# Fitting a minibinder around a loop tyrosine on a DUF4430 protein

A tyrosine sits in a surface loop of the DUF4430 domain-containing protein from Absicoccus, offering a binder both a broad aromatic ring and a hydroxyl for hydrogen bonding. Here a 79-residue helical minibinder is docked around it and altered one mutant at a time. Every structure and every verdict on binding below is computed, and none has been measured.

The target sequence: MLNAKAESTAYKVITQDDIDVQTATVTNNGITIKLWKSGHVVNANIRQSGTVSKSGYNSGLATIPEGFRPIEQQLIYYTGIAGSSANGNGKWYIDTDGSVGDFSNTTGSIERNASATWITN

The starting binder: SDVDVDAMSIAELKAYAFEMLRRYVEVKGGVGEFERDMFAVIENVGAMTPAEQRDQLKEIVASLAKYIRRAEAKRRAAQ

Backbone model:
């Protein structure tokens, strides 16, 4: 009884370290990924600019650093923008080993932007 | 693996990519959106030039080889 009662009234104090935000930025192949991590939650801002190399599957665009990698593959949809108009659709794949690829249905000079949230270890 | 993808014709490489995709689905236990996307690219690769077809199929095969190896390792660790 006493041990059970003592355990039921115990508290865990949340410290600054428990809520600190870790950050990282990855830049490669015209893609920029900004990462904010608090606890096991990662928020990402992904931007890719310039001439799209090809439609279809592209691998090896970037690598998410350890500590920020999702526990399951993430699919992050985007609409491409050329000037002031939407131009094409696609998605980024972010794999558990941090590999970043995409699947695009168009080519040309477009901007691609998205935000995403995922769980990390 | 001792498979030499550079020695394959495009038709052989396309068939190999489909087999690798089937094997990945089998090892991981299901079909997700990535697998459906890869199936569509492989199926429709003929719309590209021959050089583009080869490059696309090799890229897919390389990614699938990595994913299969990791899925197999994950299954072994879960035993």
């Amino acid at each position: 009884m006493l041990n059970a009662k003592a355990e039921s009234t115990a508290y865990k104090v949340i410290t600054q370290d428990d809520i600190d935000v870790q950050t990282a930025t990855v830049t490669n192949n015209g893609i920029t990924i900004k990462l904010w991590k608090s606890g096991h939650v990662v928020n990402a801002n992904i931007r890719q600019s310039g001439t799209v190399s090809k439609s279809g599957y592209n691998s090896g665009l970037a690598t998410i650093p350890e500590g920020f990698r999702p526990i399951e593959q993430q699919l992050i949809y985007y609409t491409g923008i050329a000037g002031s108009s939407a131009n094409g659709n696609g998605k980024w794949y972010i794999d558990t080993d941090g590999s970043v690829g995409d699947f695009s249905n168009t080519t040309g000079s477009i901007e691609r932007n998205a935000s995403a949230t995922w769980i990390t270890n | 693996s001792d498979v030499d993808v550079d020695a394959m014709s495009i038709a052989e490489l396309k068939a190999y990519a489909f087999e690798m995709l089937r094997r990945y689905v089998e090892v991981k236990g299901g079909v997700g959106e990535f697998e459906r996307d890869m199936f569509a690219v492989i199926e429709n690769v003929g719309a590209m030039t021959p050089a583009e077809q080869r490059d696309q199929l090799k890229e897919i095969v390389a990614s699938l080889a990595k994913y299969i190896r990791r899925a197999e390792a994950k299954r072994r660790a879960a035993q």

That tyrosine is Y57. It shares its loop with the target's K54 and S59, while nearby strands present L75, Y77, K91, Y93 and F103. The binder lays helix 2 across those strands, and helix 3 runs from the Y57 loop to the target's acidic pair, D95 and D97. Each mutant is compared with the parent sequence, meaning the best design up to that point. Changes always refer to the binder.

## Helix 3 and the sides of Y57

Carrying K66M, the modelled complex appears less stable than that of the parent sequence. The binder's K66, on helix 3, forms a salt bridge with the target's D97 and a hydrogen bond with S99. Methionine has a similar reach but no charged amine, and it only grazes those residues. This polar patch seems to need more from a side chain than length.

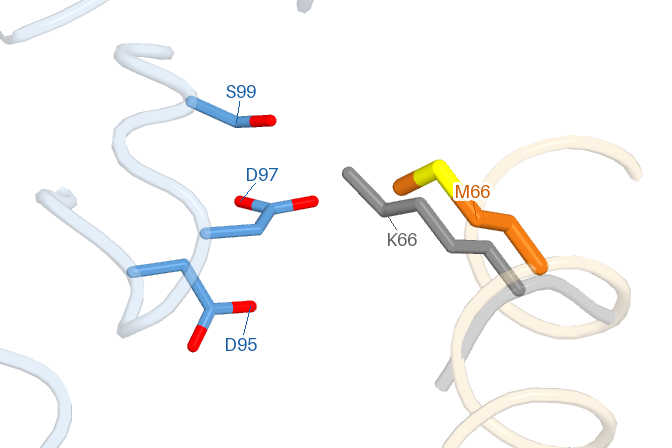
K66M near the target's D95, D97 and S99, with the old side chain in gray, the new one in orange and target residues in blue. Only one of the repeated predictions is pictured each time, with dashes for its possible hydrogen bonds; some don't hold up in repeat predictions, and the text doesn't count them.

If I had to sum up the prediction for Q56G+S63F in a word, it'd be worse, and by a wide margin. In the parent, both helix 3 residues lie against the target's Y57, with Q56 hydrogen bonding to its backbone and S63 to its side chain. The mutant cannot be placed reliably on the target. Glycine removes a side chain and can loosen a helix, while phenylalanine puts a large ring where a small hydroxyl fitted. Either could be responsible.

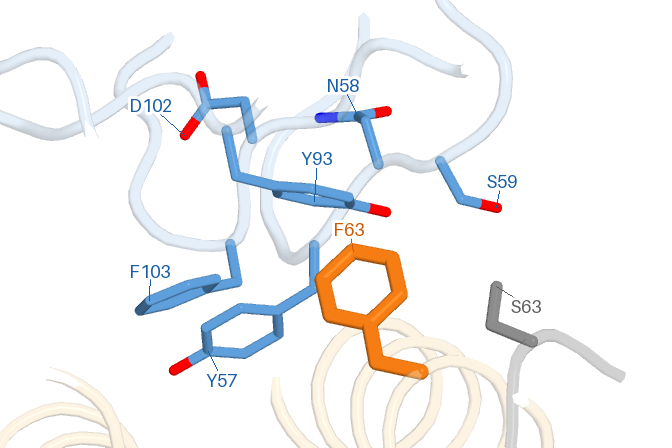
S63F shown with the target's Y57, N58, S59, Y93, D102 and F103.

The interaction made by the M38T mutant is predicted to lose strength against the parent. The binder's M38 extends from helix 2 to rest on the target's Y57. Threonine leaves that ring and just brushes F103. The binder's F34 and D37 pick up contacts on the strands, but apparently these don't make up for losing a long, flexible side chain beside the tyrosine.

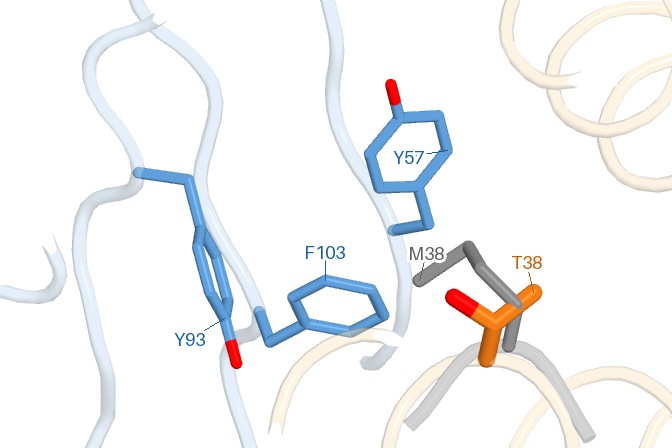
M38T among the target's Y57, Y93 and F103.

## The binder's acids, facing K91 and K54

Predicted binding deteriorates sharply after D37E+E59F. On helix 2, the binder's D37 pairs with the target's K91, hydrogen bonds to Y93 and touches F103. On helix 3, E59 pairs with K54, lies along Y57 and N58, and hydrogen bonds to both the backbone and side chain of S59. Lengthening one acid and turning the other into a ring leaves no trustworthy docked structure, and this mutant alone cannot say which is at fault.

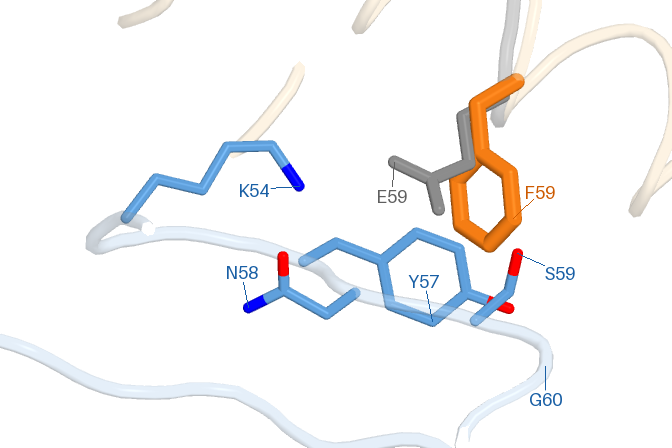
E59F laid onto the parent's pose, beside the target's K54, Y57, N58, S59 and G60.

The model suggests that E33Y+D37P hinders recognition of the target. The binder's E33 normally touches the target's L75, hydrogen bonds to Y77 and joins D37 in pairing with K91. Both of those salt bridges disappear: Y33 keeps only a backbone-mediated hydrogen bond with K91, and P37 only a contact with F103. Over on helix 3, S63 and E59 slip off Y57. Proline may distort helix 2, though its effect can't be separated from the loss of charge.

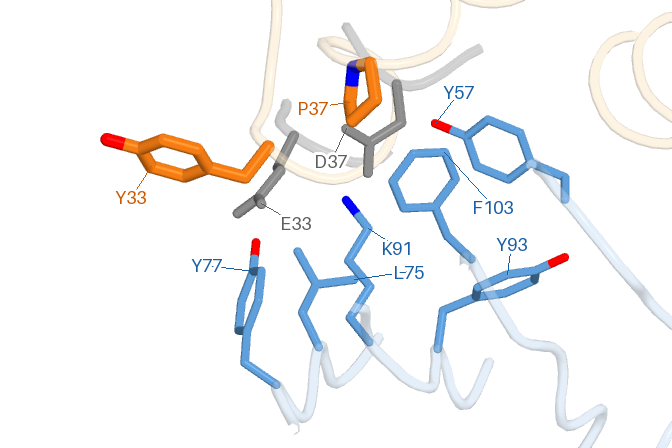
E33Y+D37P with the target's Y57, L75, Y77, K91, Y93 and F103.

With D37S+E59F, the predicted complex looks far less stable than the parent's. Serine is too short and uncharged to reproduce the link from D37 to the target's K91, and phenylalanine again takes away the acid facing K54. No convincing binding mode emerges. Two quite different residues at position 37 now give the same result, which casts suspicion on the change they share.

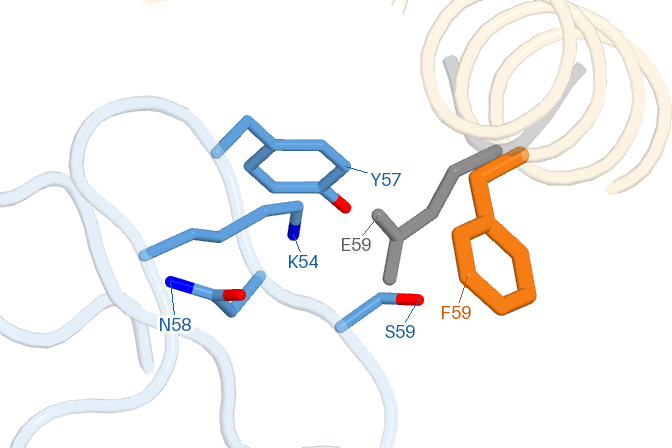
E59F from this mutant, superimposed on the parent's pose near the target's K54, Y57, N58 and S59.

For E59F alone, the computed verdict is much worse. Even with D37 intact, the binder finds no dependable position on the target, so this change is enough to account for both double mutants that contain it. Phenylalanine cannot make glutamate's bonds to the target's K54 and S59, and its rigid ring may also be too big for the space along the loop.

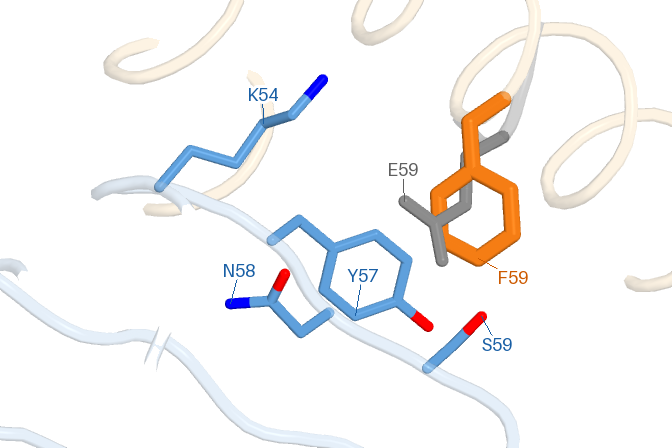
E59F beside the target's K54, Y57, N58 and S59.

The interaction made by D37Q+E59A is expected to keep about the strength of the parent's. Q37 still lies against the target's K91 and F103, and A59 against Y57, but the salt bridges and hydrogen bonds at both positions are gone, as is the bridge from E33 to K91. Meanwhile the binder's F34 and M38 settle onto F103, and V41 onto G56, which may compensate. Since alanine is tolerated here, the trouble with phenylalanine at 59 is probably more its bulk than its lack of charge. The parent stays unchanged.

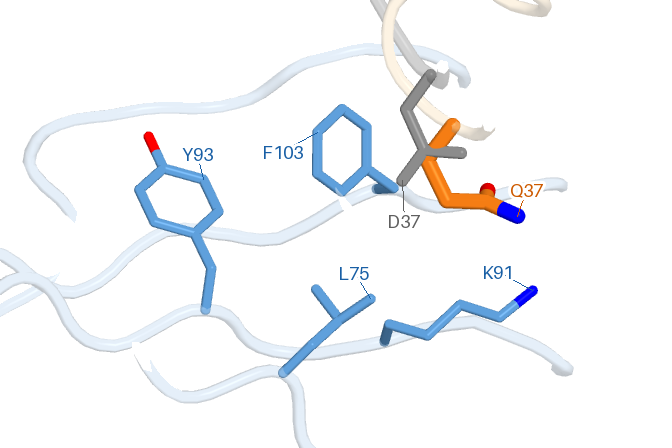
D37Q with the target's L75, K91, Y93 and F103.

## The connecting loop and the middle of helix 2

Binding is predicted to improve after M48K. The binder's M48, in the loop between helices 2 and 3, has no lasting contact with the target. Lysine there donates a hydrogen bond to the backbone of the target's S55, plausibly securing another point on the loop that carries Y57. Helix 2 also gains contacts, with D37 against K91, M38 against Y93 and V41 against G56, although K66 lets go of S99. This mutant becomes the parent sequence.

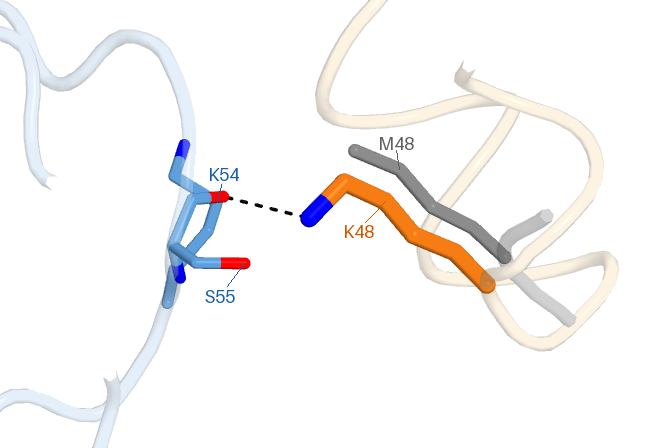
M48K next to the target's K54 and S55.

According to the model, D37L+M38F severely hinders recognition. In the parent, D37 bonds to the target's K91 and Y93, and M38 nestles against Y57 and Y93. With both replaced, the docking is too uncertain to read contacts from. Leucine puts a purely nonpolar group next to a lysine, and phenylalanine may crowd the tyrosines that methionine can bend around, but neither change is tested alone.

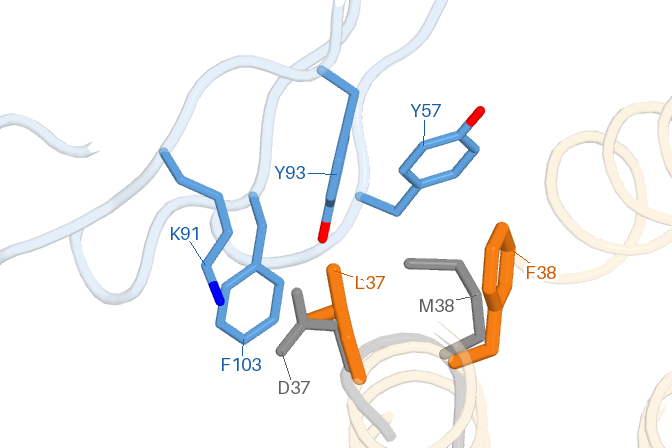
D37L+M38F laid onto the parent's pose, with the target's Y57, K91, Y93 and F103.

## Position 70 and the rim of the site

Carrying R70A, the modelled complex appears as stable as the parent's. The binder's R70, far along helix 3, forms a salt bridge with the target's D95, and alanine makes no persistent contact in its place. The binder's K66 also loses its bridge to D95 but recovers its hydrogen bond to S99. The arginine seems to contribute little overall, as is common for exposed salt bridges that compete with water. The change is not kept.

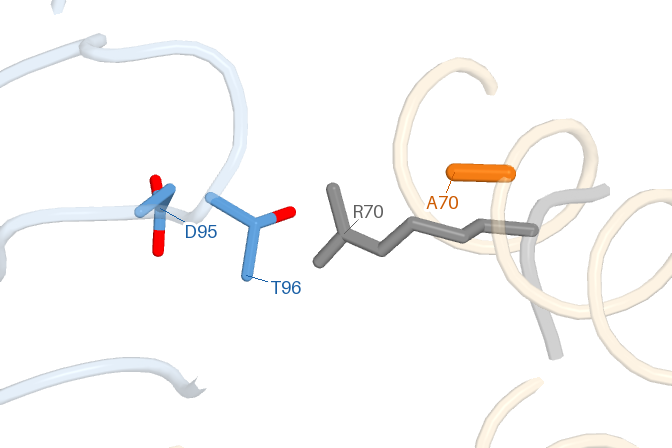
R70A near the target's D95 and T96.

## Around the aromatic rings

In a word, the forecast for F34H+Q56E is worse. The binder's F34 sits against the target's Y57 and Y93. Histidine keeps Y93, touches F103 and hydrogen bonds to Q73, but it leaves Y57, and the neighboring D37 and M38 lose their close fit with Y93. E56 preserves glutamine's hydrogen bond to the Y57 backbone and adds a contact with G56. The contacts point toward the smaller, more polar ring at 34, though the new charge at 56 could also carry a cost.

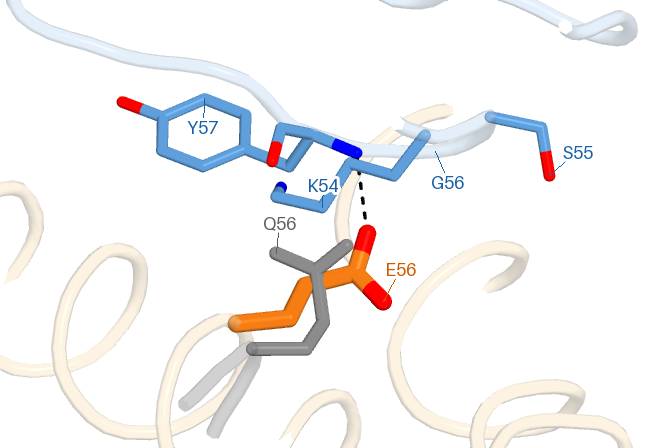
Q56E alongside the target's K54, S55, G56 and Y57.

The interaction made by F18L+S63D gains predicted strength over the parent's. Position 18 is on helix 1, and neither phenylalanine nor leucine there holds a contact with the target. D63 touches and hydrogen bonds to the target's Y57 just as serine does, and a carboxylate may be a better acceptor for the tyrosine hydroxyl. Helix 2 shifts its contacts too, with F34 and M38 gaining F103 while D37 and M38 give up Y93. Leucine could be acting through the binder's own fold, so the credit belongs to the pair, and both changes enter the parent sequence.

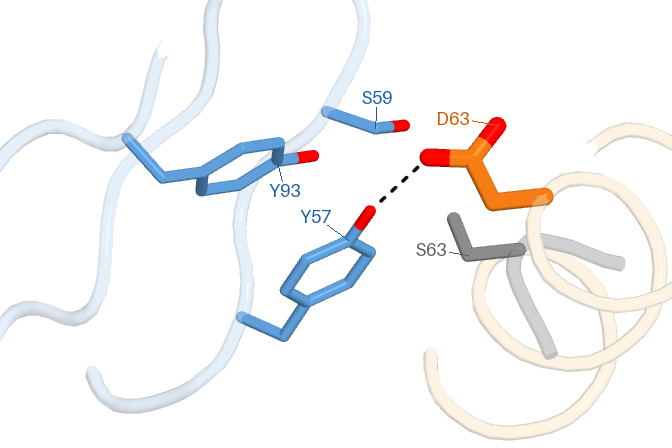
S63D with the target's Y57, S59 and Y93.

Computed binding remains comparable after E33I+F34W. Isoleucine gives up glutamate's bonds to the target's Y77 and K91 but lies against L75 and K91. Tryptophan meets the same target residues that phenylalanine now does: Y57, Q73, Y93 and F103. Farther off, R70 loses a salt bridge to D97. This surface seems to accept a larger ring and a nonpolar neighbor without rewarding them, so the parent stands.

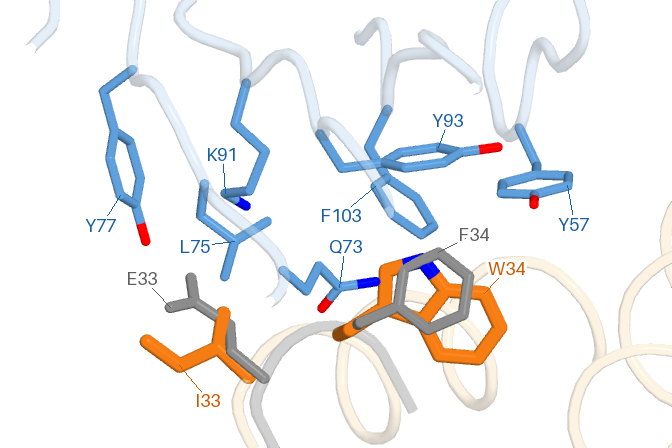
E33I+F34W among the target's Y57, Q73, L75, Y77, K91, Y93 and F103.

## The acidic patch at D95 and D97

The model suggests that R70Q enhances recognition of the target. In the current parent, the binder's R70 bridges to the target's D95 and D97. Glutamine replaces this with a hydrogen bond to D97, and the binder's Y67 gains one to D95. Alanine has already suggested that the charge is dispensable. A neutral amide may do better by keeping a polar link while leaving D95 available to Y67. R70Q is carried forward.

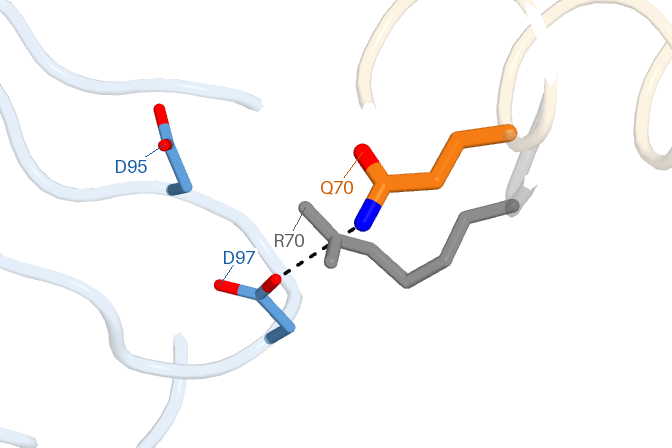
R70Q facing the target's D95 and D97.

Carrying K66L, the predicted complex appears far less stable than the parent's. By now the binder's K66 forms salt bridges with both D95 and D97 on the target, as well as its hydrogen bond to S99. Leucine maintains none of these, and the binder's F34 also loses touch with L75. The result agrees with K66M, and the penalty may be larger because R70 is no longer there to offer the acids another positive charge.

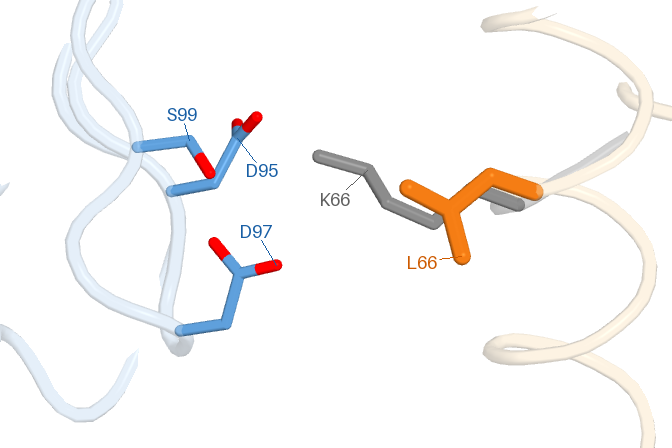
K66L near the target's D95, D97 and S99.

## What this target wants

The best design carries F18L+M48K+S63D+R70Q. It is predicted to bind far better than the starting binder, and its interface is modelled with confidence.

Its sequence: SDVDVDAMSIAELKAYALEMLRRYVEVKGGVGEFERDMFAVIENVGAKTPAEQRDQLKEIVADLAKYIRQAEAKRRAAQ

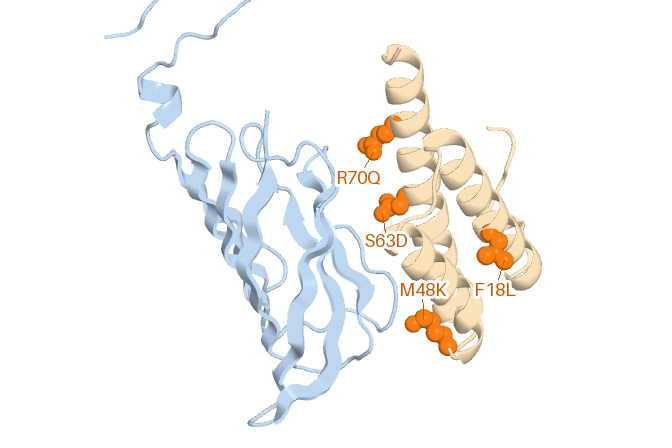
The whole final complex, with the target in pale blue, the binder in pale orange and the side chains that differ from the start as orange spheres.

The predictions favor a binder that surrounds the target's Y57. In this design F34, M38 and I60 supply nonpolar contact with the ring, Q56 bonds to its backbone, and D63 and Y67 bond to its hydroxyl. Position 34 suits a large hydrophobic aromatic that also reaches Y93 and F103, and position 38 a long, flexible side chain. A lysine at 48 extends the hold to the backbone of S55.

At the target's D95 and D97, the predictions favor keeping lysine at binder position 66, with a neutral glutamine at 70. The binder's acids at 33, 37 and 59 pair with the target's K91 and K54, yet each can be replaced in at least one combination with no clear predicted loss.

The clearest things to avoid are a nonpolar residue at 66, phenylalanine at 59 and threonine at 38. Phenylalanine at 38 or 63, histidine at 34, and proline or leucine at 37 also look risky, although each appears only alongside a second change.